# Mutating a nanobody against a LytTr domain

The target is a LytTr DNA-binding domain-containing protein from Sphingobacteriaceae.

Target sequence: MKIRKDMNALIIAQEISESRNQETMRGTENHIFIRDTNVIRRLKLDDILFAEAMGDYVKLHTQEKLYAIHTKLKTVEERLPSCSFLRIHRSYIVALNKIDTFQGGSLQIGSRFLPVSDTYKKILNVRMNIL

Starting nanobody, numbered sequentially: DVQLVESGGGLVQPGGSLRLSCAYSGSIYSIDRMDWYRQAPGKERELVAGIPRFGSAYADSTNYADSVKGRFTISRDSAKNTVYLQMNSLKPEDTAVYYCNAVIEWYRGDINYWGQGTQVTVSS

Folding the sequences together gives this model.
């Protein structure tokens, strides 16, 4: 019966769509947790501007507060979504949508001018949506 | 927040030495550099010496005002959370209130924390 076949296919398609939506929502979650001294704190990814290596700590510049977390920059690079964040220097990871200017091997986020290593310049130009 | 407490000031004869201490506490892992400033009566506050938050692990380096080069040495003891200013061959023109300063370089501009200062007087 053609109508019953279409109903079964719709049920299966709906189950696949619901599973795909769940995976998509997990893959598009917009937060990360950091260890801020004795507190595990949620941060919105959209509030993160850039990360800066500082010896045994990484300084995480956010919209409202600056956090120093006890970790390596490589670990931060692995945990931040690569679609939104890019390593630009041995000491810096930036949020691509927060860059104000880029000129002469230096990019600006707010009052900070951050160096871009030669090896990252081509990648950065590709990842920036330059008209 | 960062708290800074200076100590070690006092009265000393010309040619003498003093060591100033600045104990820092609070949110100290965000600090990018520590500086010593001084202010003589009727003068503006001026930079004396600065040191990065970690030794030479980064591109930052110690720096000195020309007037104190070769006589003053800034240093840090990270185990004691203390920055020092060793002042040798003191001159009357070194008389001032000396202030410890901590700088946090943030995307919205630098955040500065200051101690209350310690008086250094170089006089016969």
């Amino acid at each position: 019966m053609k109508i019953r076949k279409d109903m079964n296919a719709l049920i299966i398609a709906q189950e696949i769509s619901e599973s795909r939506n769940q995976e998509t929502m997990r893959g598009t979650e917009n937060h990360i947790f950091i260890r801020d001294t004795n507190v595990i704190r949620r941060l919105k990814l959209d509030d993160i501007l850039f990360a800066e290596a500082m010896g045994d700590y990484v300084k995480l510049h956010t919209q409202e507060k600056l956090y120093a977390i006890h970790t390596k920059l490589k670990t931060v690079e692995e945990r931040l979504p690569s679609c939104s964040f890019l390593r630009i220097h041995r000491s810096y990871i930036v949020a691509l949508n927060k860059i104000d200017t880029f000129q002469g091997g230096s990019l600006q986020i707010g009052s900070r001018f951050l160096p871009v290593s030669d090896t990252y310049k081509k990648i950065l130009n590709v990842r920036m949506n330059i008209l | 927040d960062v708290q800074l407490v200076e100590s070690g000031g006092g009265l000393v004869q010309p040619g003498g030495s003093l060591r100033l201490s600045c104990a820092y506490s609070g949110s100290i892992y965000s600090i990018d550099r520590m500086d010593w400033y001084r202010q003589a009566p009727g003068k503006e506050r001026e930079l004396v010496a600065g040191i990065p938050r970690f030794g030479s692990a980064y591109a930052d380096s110690t720096n000195y005002a020309d007037s104190v080069k070769g006589r003053f040495t800034i240093s840090r003891d990270s185990a004691k959370n203390t920055v020092y200013l060793q002042m040798n061959s003191l001159k009357p023109e070194d008389t001032a209130v000396y202030y410890c300063n901590a700088v946090i370089e943030w995307y919205r501009g630098d955040i500065n924390y200051w101690g209350q200062g310690t008086q250094v007087t170089v006089s016969s």

All structures and outcomes here come from computational predictions, not measurements.

## 1. S30M + F54P + W106Y

The binder's Ser30 (CDR1) hydrogen-bonds through its backbone to target Lys59. Its Phe54 (CDR2) rests on target Met54, and Trp106 (CDR3) lies against target His61, Glu64, Lys65 and Leu66. After these mutations, the binder is predicted to hold the target more tightly, making this mutant the baseline.

Met30 keeps the backbone bond and reaches target Leu66, Tyr67 and Ala68. Tyr106 hydrogen-bonds to the target backbone at Thr62, Gln63 and Lys65, while Pro54 makes no lasting contact. Added nonpolar contact and a well-placed hydroxyl may both help.

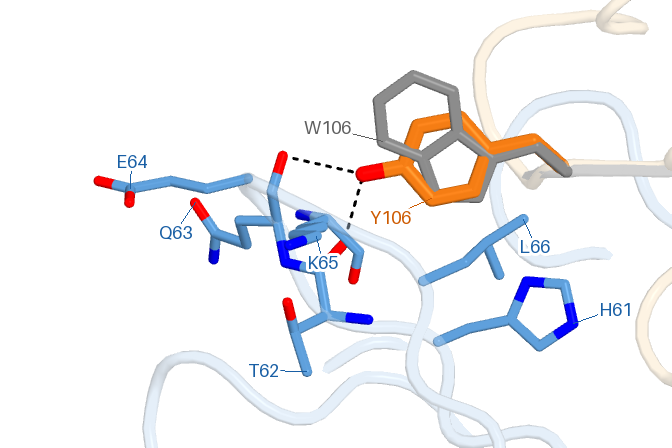
W106Y beside target His61 through Leu66, with the old side chain gray, the new one orange and target residues blue. These views use one predicted model apiece and draw its polar contacts as dashes; the text goes by what most predictions agree on, which may be fewer bonds.

## 2. M30D + R53L + Y106G

Met30 and Tyr106 make the contacts just described, while the binder's Arg53 (CDR2) pairs with target Glu52 and touches Met54. Checked in silico, this looks like a major downgrade.

No reliable binding arrangement emerges. Glycine has no ring or hydroxyl, and aspartate suits a nonpolar patch poorly, so several losses probably combine.

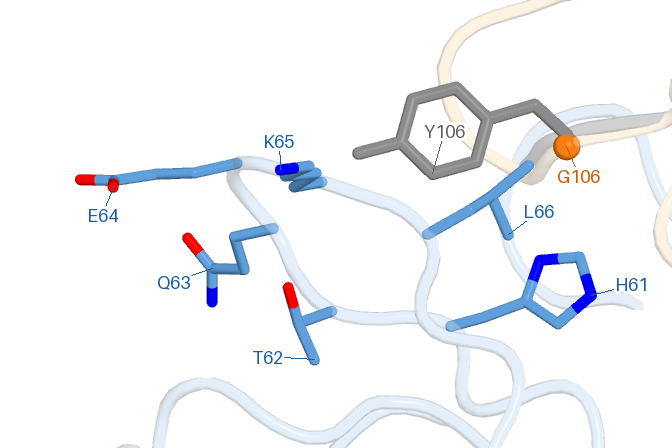
Y106G, overlaid on the earlier pose, near target His61 through Leu66.

## 3. Y107V + R108K

In CDR3, Tyr107 contacts target Leu49, Gln63 and Ser111, and Arg108 bonds to the backbone of target Gln63. The predicted outcome is a gain in binding, and this mutant becomes the baseline.

Val107 nestles against target Phe50, His61, Gly110 and Arg112, with backbone bonds to His61 and Ser111. Lys108 touches and hydrogen-bonds to target Gln63. Tyr106 gains target His61 but loses its Gln63 bond. The loop may sit better, though neither mutation can be credited alone.

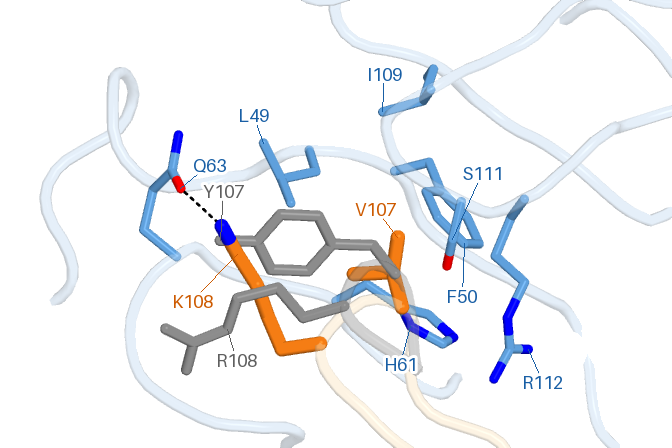
Y107V + R108K among target Leu49, Phe50, His61, Gln63, Ser111 and Arg112.

## 4. D32L + R53E

The binder's Asp32 (CDR1) forms a salt bridge with target Lys59, despite lying near the like-charged Glu52. Arg53 leans on target Met54. If the binder takes on these mutations, its engagement will likely be severely impaired.

The model cannot place this mutant with confidence. Leucine cannot form the salt bridge, and Glu53 may be repelled by target Glu52.

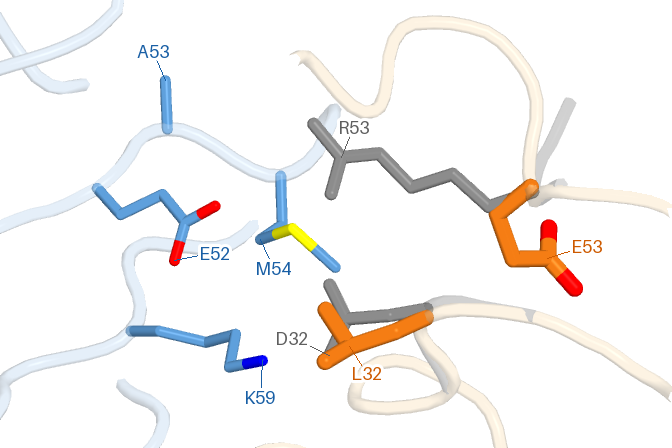
D32L + R53E, overlaid on the earlier pose, near target Glu52, Met54 and Lys59.

## 5. D32V + R53Y + Y58L

Alongside Asp32 and Arg53, this mutant replaces CDR2's Tyr58, which rests against target Pro115. After these changes, the binder is expected to hold on far more loosely than the baseline.

Its position is again uncertain. Losing the charge pair and a favorable ring-to-proline contact could each contribute.

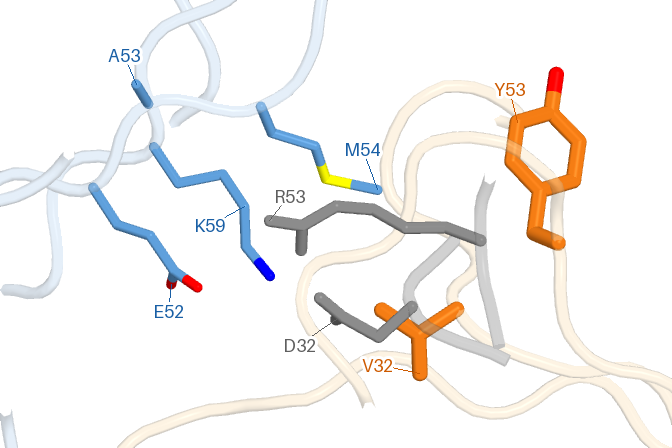
D32V + R53Y near target Glu52, Ala53, Met54 and Lys59.

## 6. Y29G + R53I

Tyr29 in CDR1 lies against target Tyr57, and Arg53 against target Met54. In silico, this pair looks like a downgrade.

Gly29 only grazes those target residues, and Ile53 has no stable partner. New contacts from Met30 to target Tyr67 and Asp32 to target Met54 apparently cannot compensate. Position 29 may need a side chain to cover the target's ring.

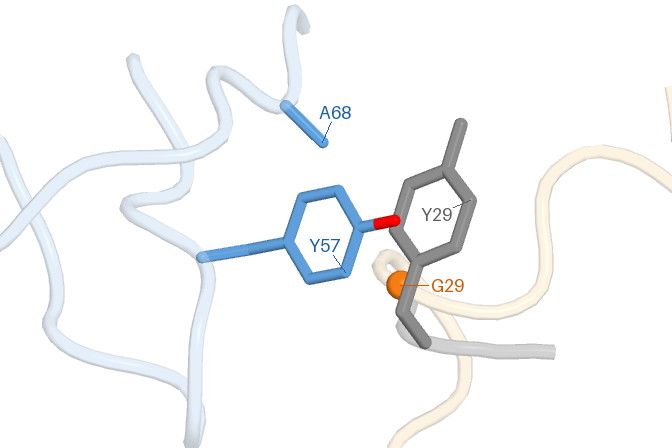
Y29G beside target Tyr57 and Ala68.

## 7. Y58A + Y106W

Tyr58 touches target Pro115. Tyr106 lies along target His61, Lys65 and Leu66, bonding to the backbone of Thr62 and Lys65. The computed outcome is a large loss of binding.

Ala58 loses its contact. Trp106 still touches target Lys65 and Leu66 but lacks tyrosine's side-chain bonds, and neighboring Val107 loses target His61. A larger ring seems no substitute for the hydroxyl, though Y58A may share the blame.

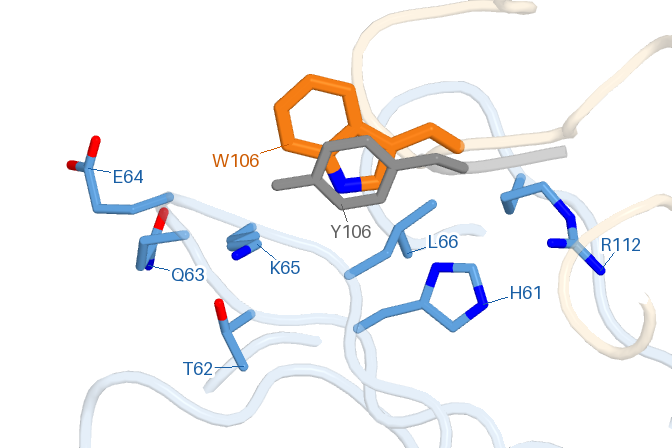
Y106W near target His61 through Leu66 and Arg112.

## 8. D32T + R53Y + A57L

Asp32 pairs with target Lys59, Arg53 touches target Met54, and CDR2's Ala57 brushes target Ser91. With these mutations, engagement will likely be greatly weakened.

Thr32 and Tyr53 make only glancing contacts, and Leu57 finds no steady partner. Threonine is polar but uncharged, which suggests that polarity alone cannot replace the salt bridge.

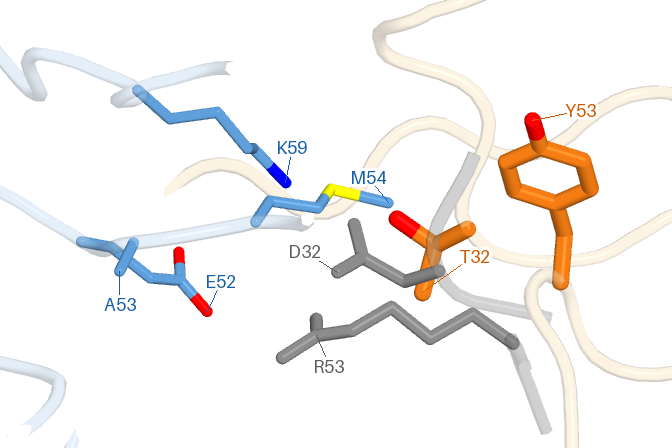
D32T + R53Y beside target Glu52, Ala53, Met54 and Lys59.

## 9. Y106T + V107F

Tyr106 and Val107 both contact target His61, with Leu66 beside the first and Phe50 beside the second. After this swap, the modelled hold is much looser than the baseline's.

Thr106 merely skims target Ser111 and Arg112. Phe107 reaches target Leu49, Gln63 and Gly110, but neither residue retains His61. Threonine's hydroxyl probably sits on too short a side chain to reproduce tyrosine's bonds.

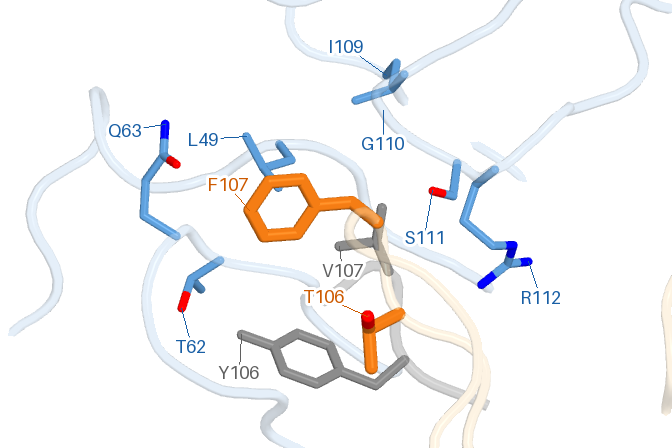
Y106T + V107F near target Leu49, Thr62, Gln63 and Ile109 through Arg112.

## 10. Y29L + R53L + Y58F

The binder's Tyr29, Arg53 and Tyr58 touch target Tyr57, Met54 and Pro115, respectively. Checked computationally, the mutant looks like a steep downgrade.

Leu29 preserves its contact, whereas Leu53 and Phe58 lose theirs. A new backbone bond links binder Gly55 to target Gly55. Tyr58's hydroxyl may help position its ring, but the contacts do not establish this.

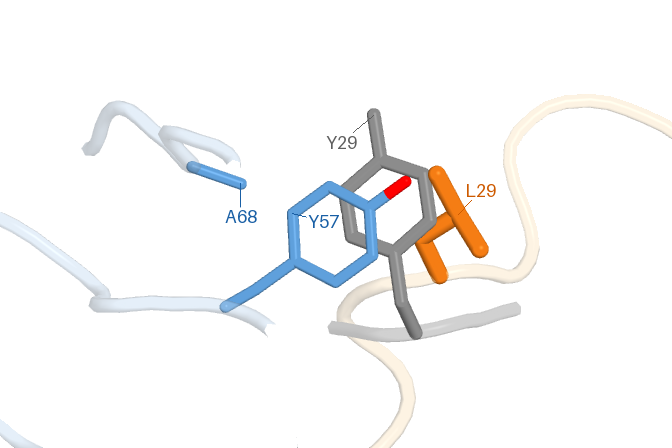
Y29L beside target Tyr57 and Ala68.

## 11. Y29V + R53H + E105Q

Tyr29 and Arg53 touch target Tyr57 and Met54, while CDR3's Glu105 bonds through its backbone to target Lys59. The predicted outcome is no real change in binding, so the baseline stays.

Val29 and His53 keep the same partners. Gln105 instead lies against target Arg112 and makes a backbone bond to it. Position 29 apparently need not be aromatic, nor position 105 acidic.

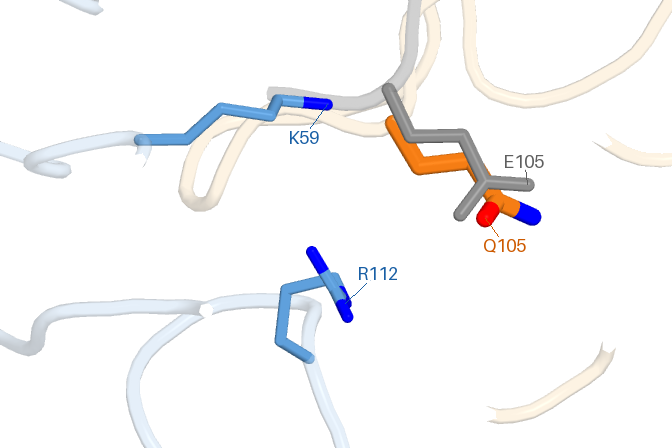
E105Q near target Lys59 and Arg112.

## 12. Y106F + V107Q + D110W

Tyr106 bonds to the target's backbone, Val107 contacts target Phe50 and His61, and Asp110 (CDR3) has no regular partner. If the binder adopts these changes, its engagement will likely be badly impaired.

No dependable complex is predicted. Phenylalanine lacks the bonding hydroxyl and glutamine brings polarity to a partly nonpolar site. Trp110 could also disturb the loop.

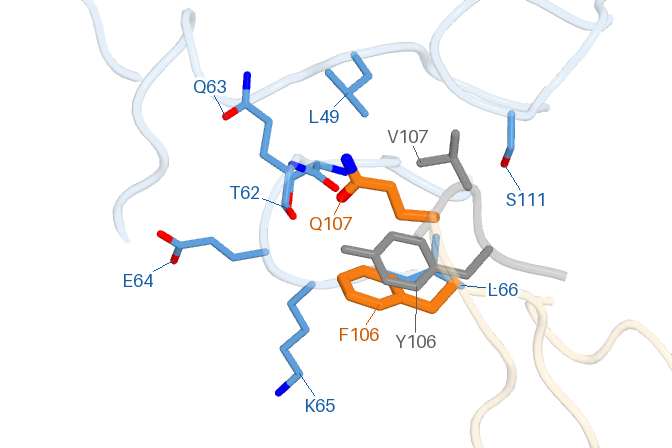
Y106F + V107Q near target Leu49, Thr62 through Leu66, and Ser111.

## 13. Y106V + D110L

This mutant keeps Val107 but replaces Tyr106, with its ring contacts and hydrogen bonds, and the unengaged Asp110. Afterward, the binder is predicted to grip far more loosely than the baseline.

Its placement is unresolved. Valine offers neither tyrosine's reach nor its hydroxyl, although an indirect role for Asp110 remains possible.

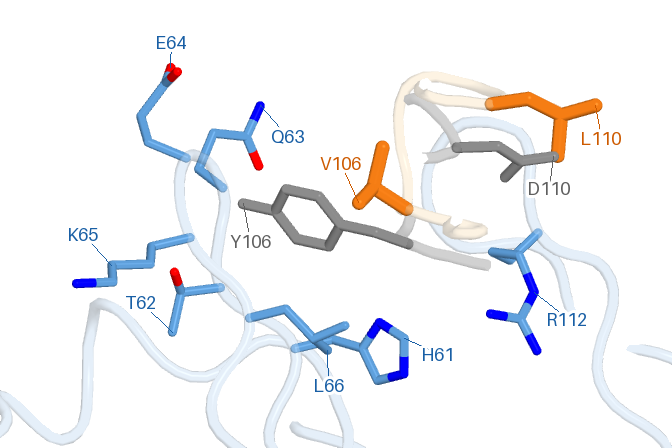
Y106V + D110L near target His61 through Leu66 and Arg112.

## 14. I31F + Y58H

Ile31 in CDR1 lightly touches target Met54, and Tyr58 rests on target Pro115. In silico, this looks like a substantial downgrade.

Phe31 remains peripheral, and His58 loses the proline contact. That loss recurs among position 58 substitutions and is a plausible cause, though the bulkier Phe31 might also distort its loop.

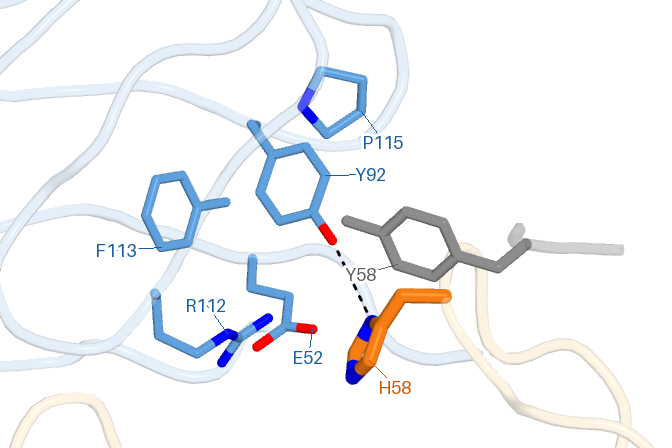
Y58H near target Glu52, Tyr92, Arg112, Phe113 and Pro115.

## 15. R53L + E105L + V107Y

Arg53 touches target Met54, and Glu105's backbone bonds to target Lys59. Val107 sits against target Phe50, His61, Gly110 and Arg112. The computed outcome is a gain in binding, so these mutations are kept.

Leu105 lies against target Arg112 and bonds to it through its backbone. Tyr107 covers target Leu49, Phe50 and Gln63, adding a bond to Gln63's backbone while retaining backbone bonds to His61 and Ser111. Leu53 has no lasting contact, but binder Ser56 now meets target Met54. The richer CDR3 contacts may explain the gain, and Arg53 appears dispensable here.

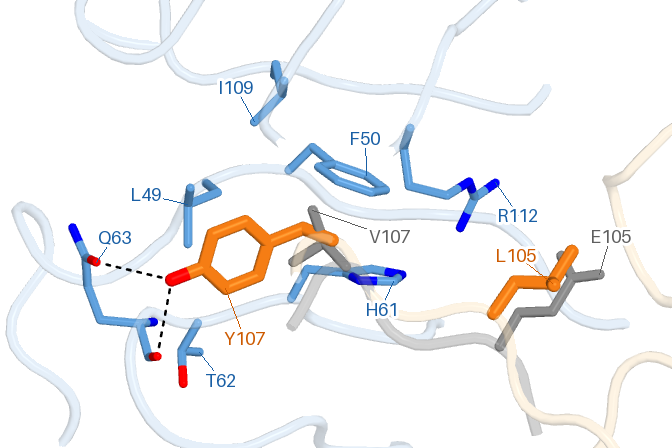
E105L + V107Y among target Leu49, Phe50, His61, Gln63 and Arg112.

## What the predictions favor

Mutant 15 is the best design overall, with a confidently modelled interface and far better predicted binding than the start. It carries S30M + R53L + F54P + E105L + W106Y + R108K, with position 107 back to tyrosine.

Final sequence: DVQLVESGGGLVQPGGSLRLSCAYSGSIYMIDRMDWYRQAPGKERELVAGIPLPGSAYADSTNYADSVKGRFTISRDSAKNTVYLQMNSLKPEDTAVYYCNAVILYYKGDINYWGQGTQVTVSS

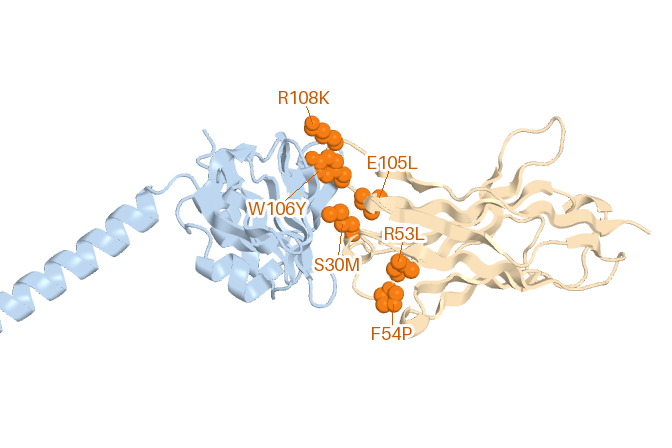
The final complex, with the target pale blue, the binder pale orange and side chains that differ from the start as orange spheres.

Because mutations always came in groups, individual preferences are inferred. In CDR3, the predictions favor Tyr106, whose ring lies along target His61, Lys65 and Leu66 while its hydroxyl reaches the target's backbone. Position 107 suits tyrosine or valine beside target Phe50, with backbone bonds to His61 and Ser111. Leucine fits at 105 against target Arg112, and lysine at 108 beside target Gln63.

In CDR1, they favor nonpolar Met30 against target Leu66 through Ala68, acidic Asp32 opposite target Lys59, and tyrosine or valine at 29 against target Tyr57. In CDR2, position 53 can vary and position 54 needs no aromatic ring.

Avoid glycine at 29, and above all avoid replacing the binder's Asp32, Tyr106 or Tyr58. Every mutant that did so is predicted to bind far worse, although Tyr58's contact with target Pro115 is not evident in the final model.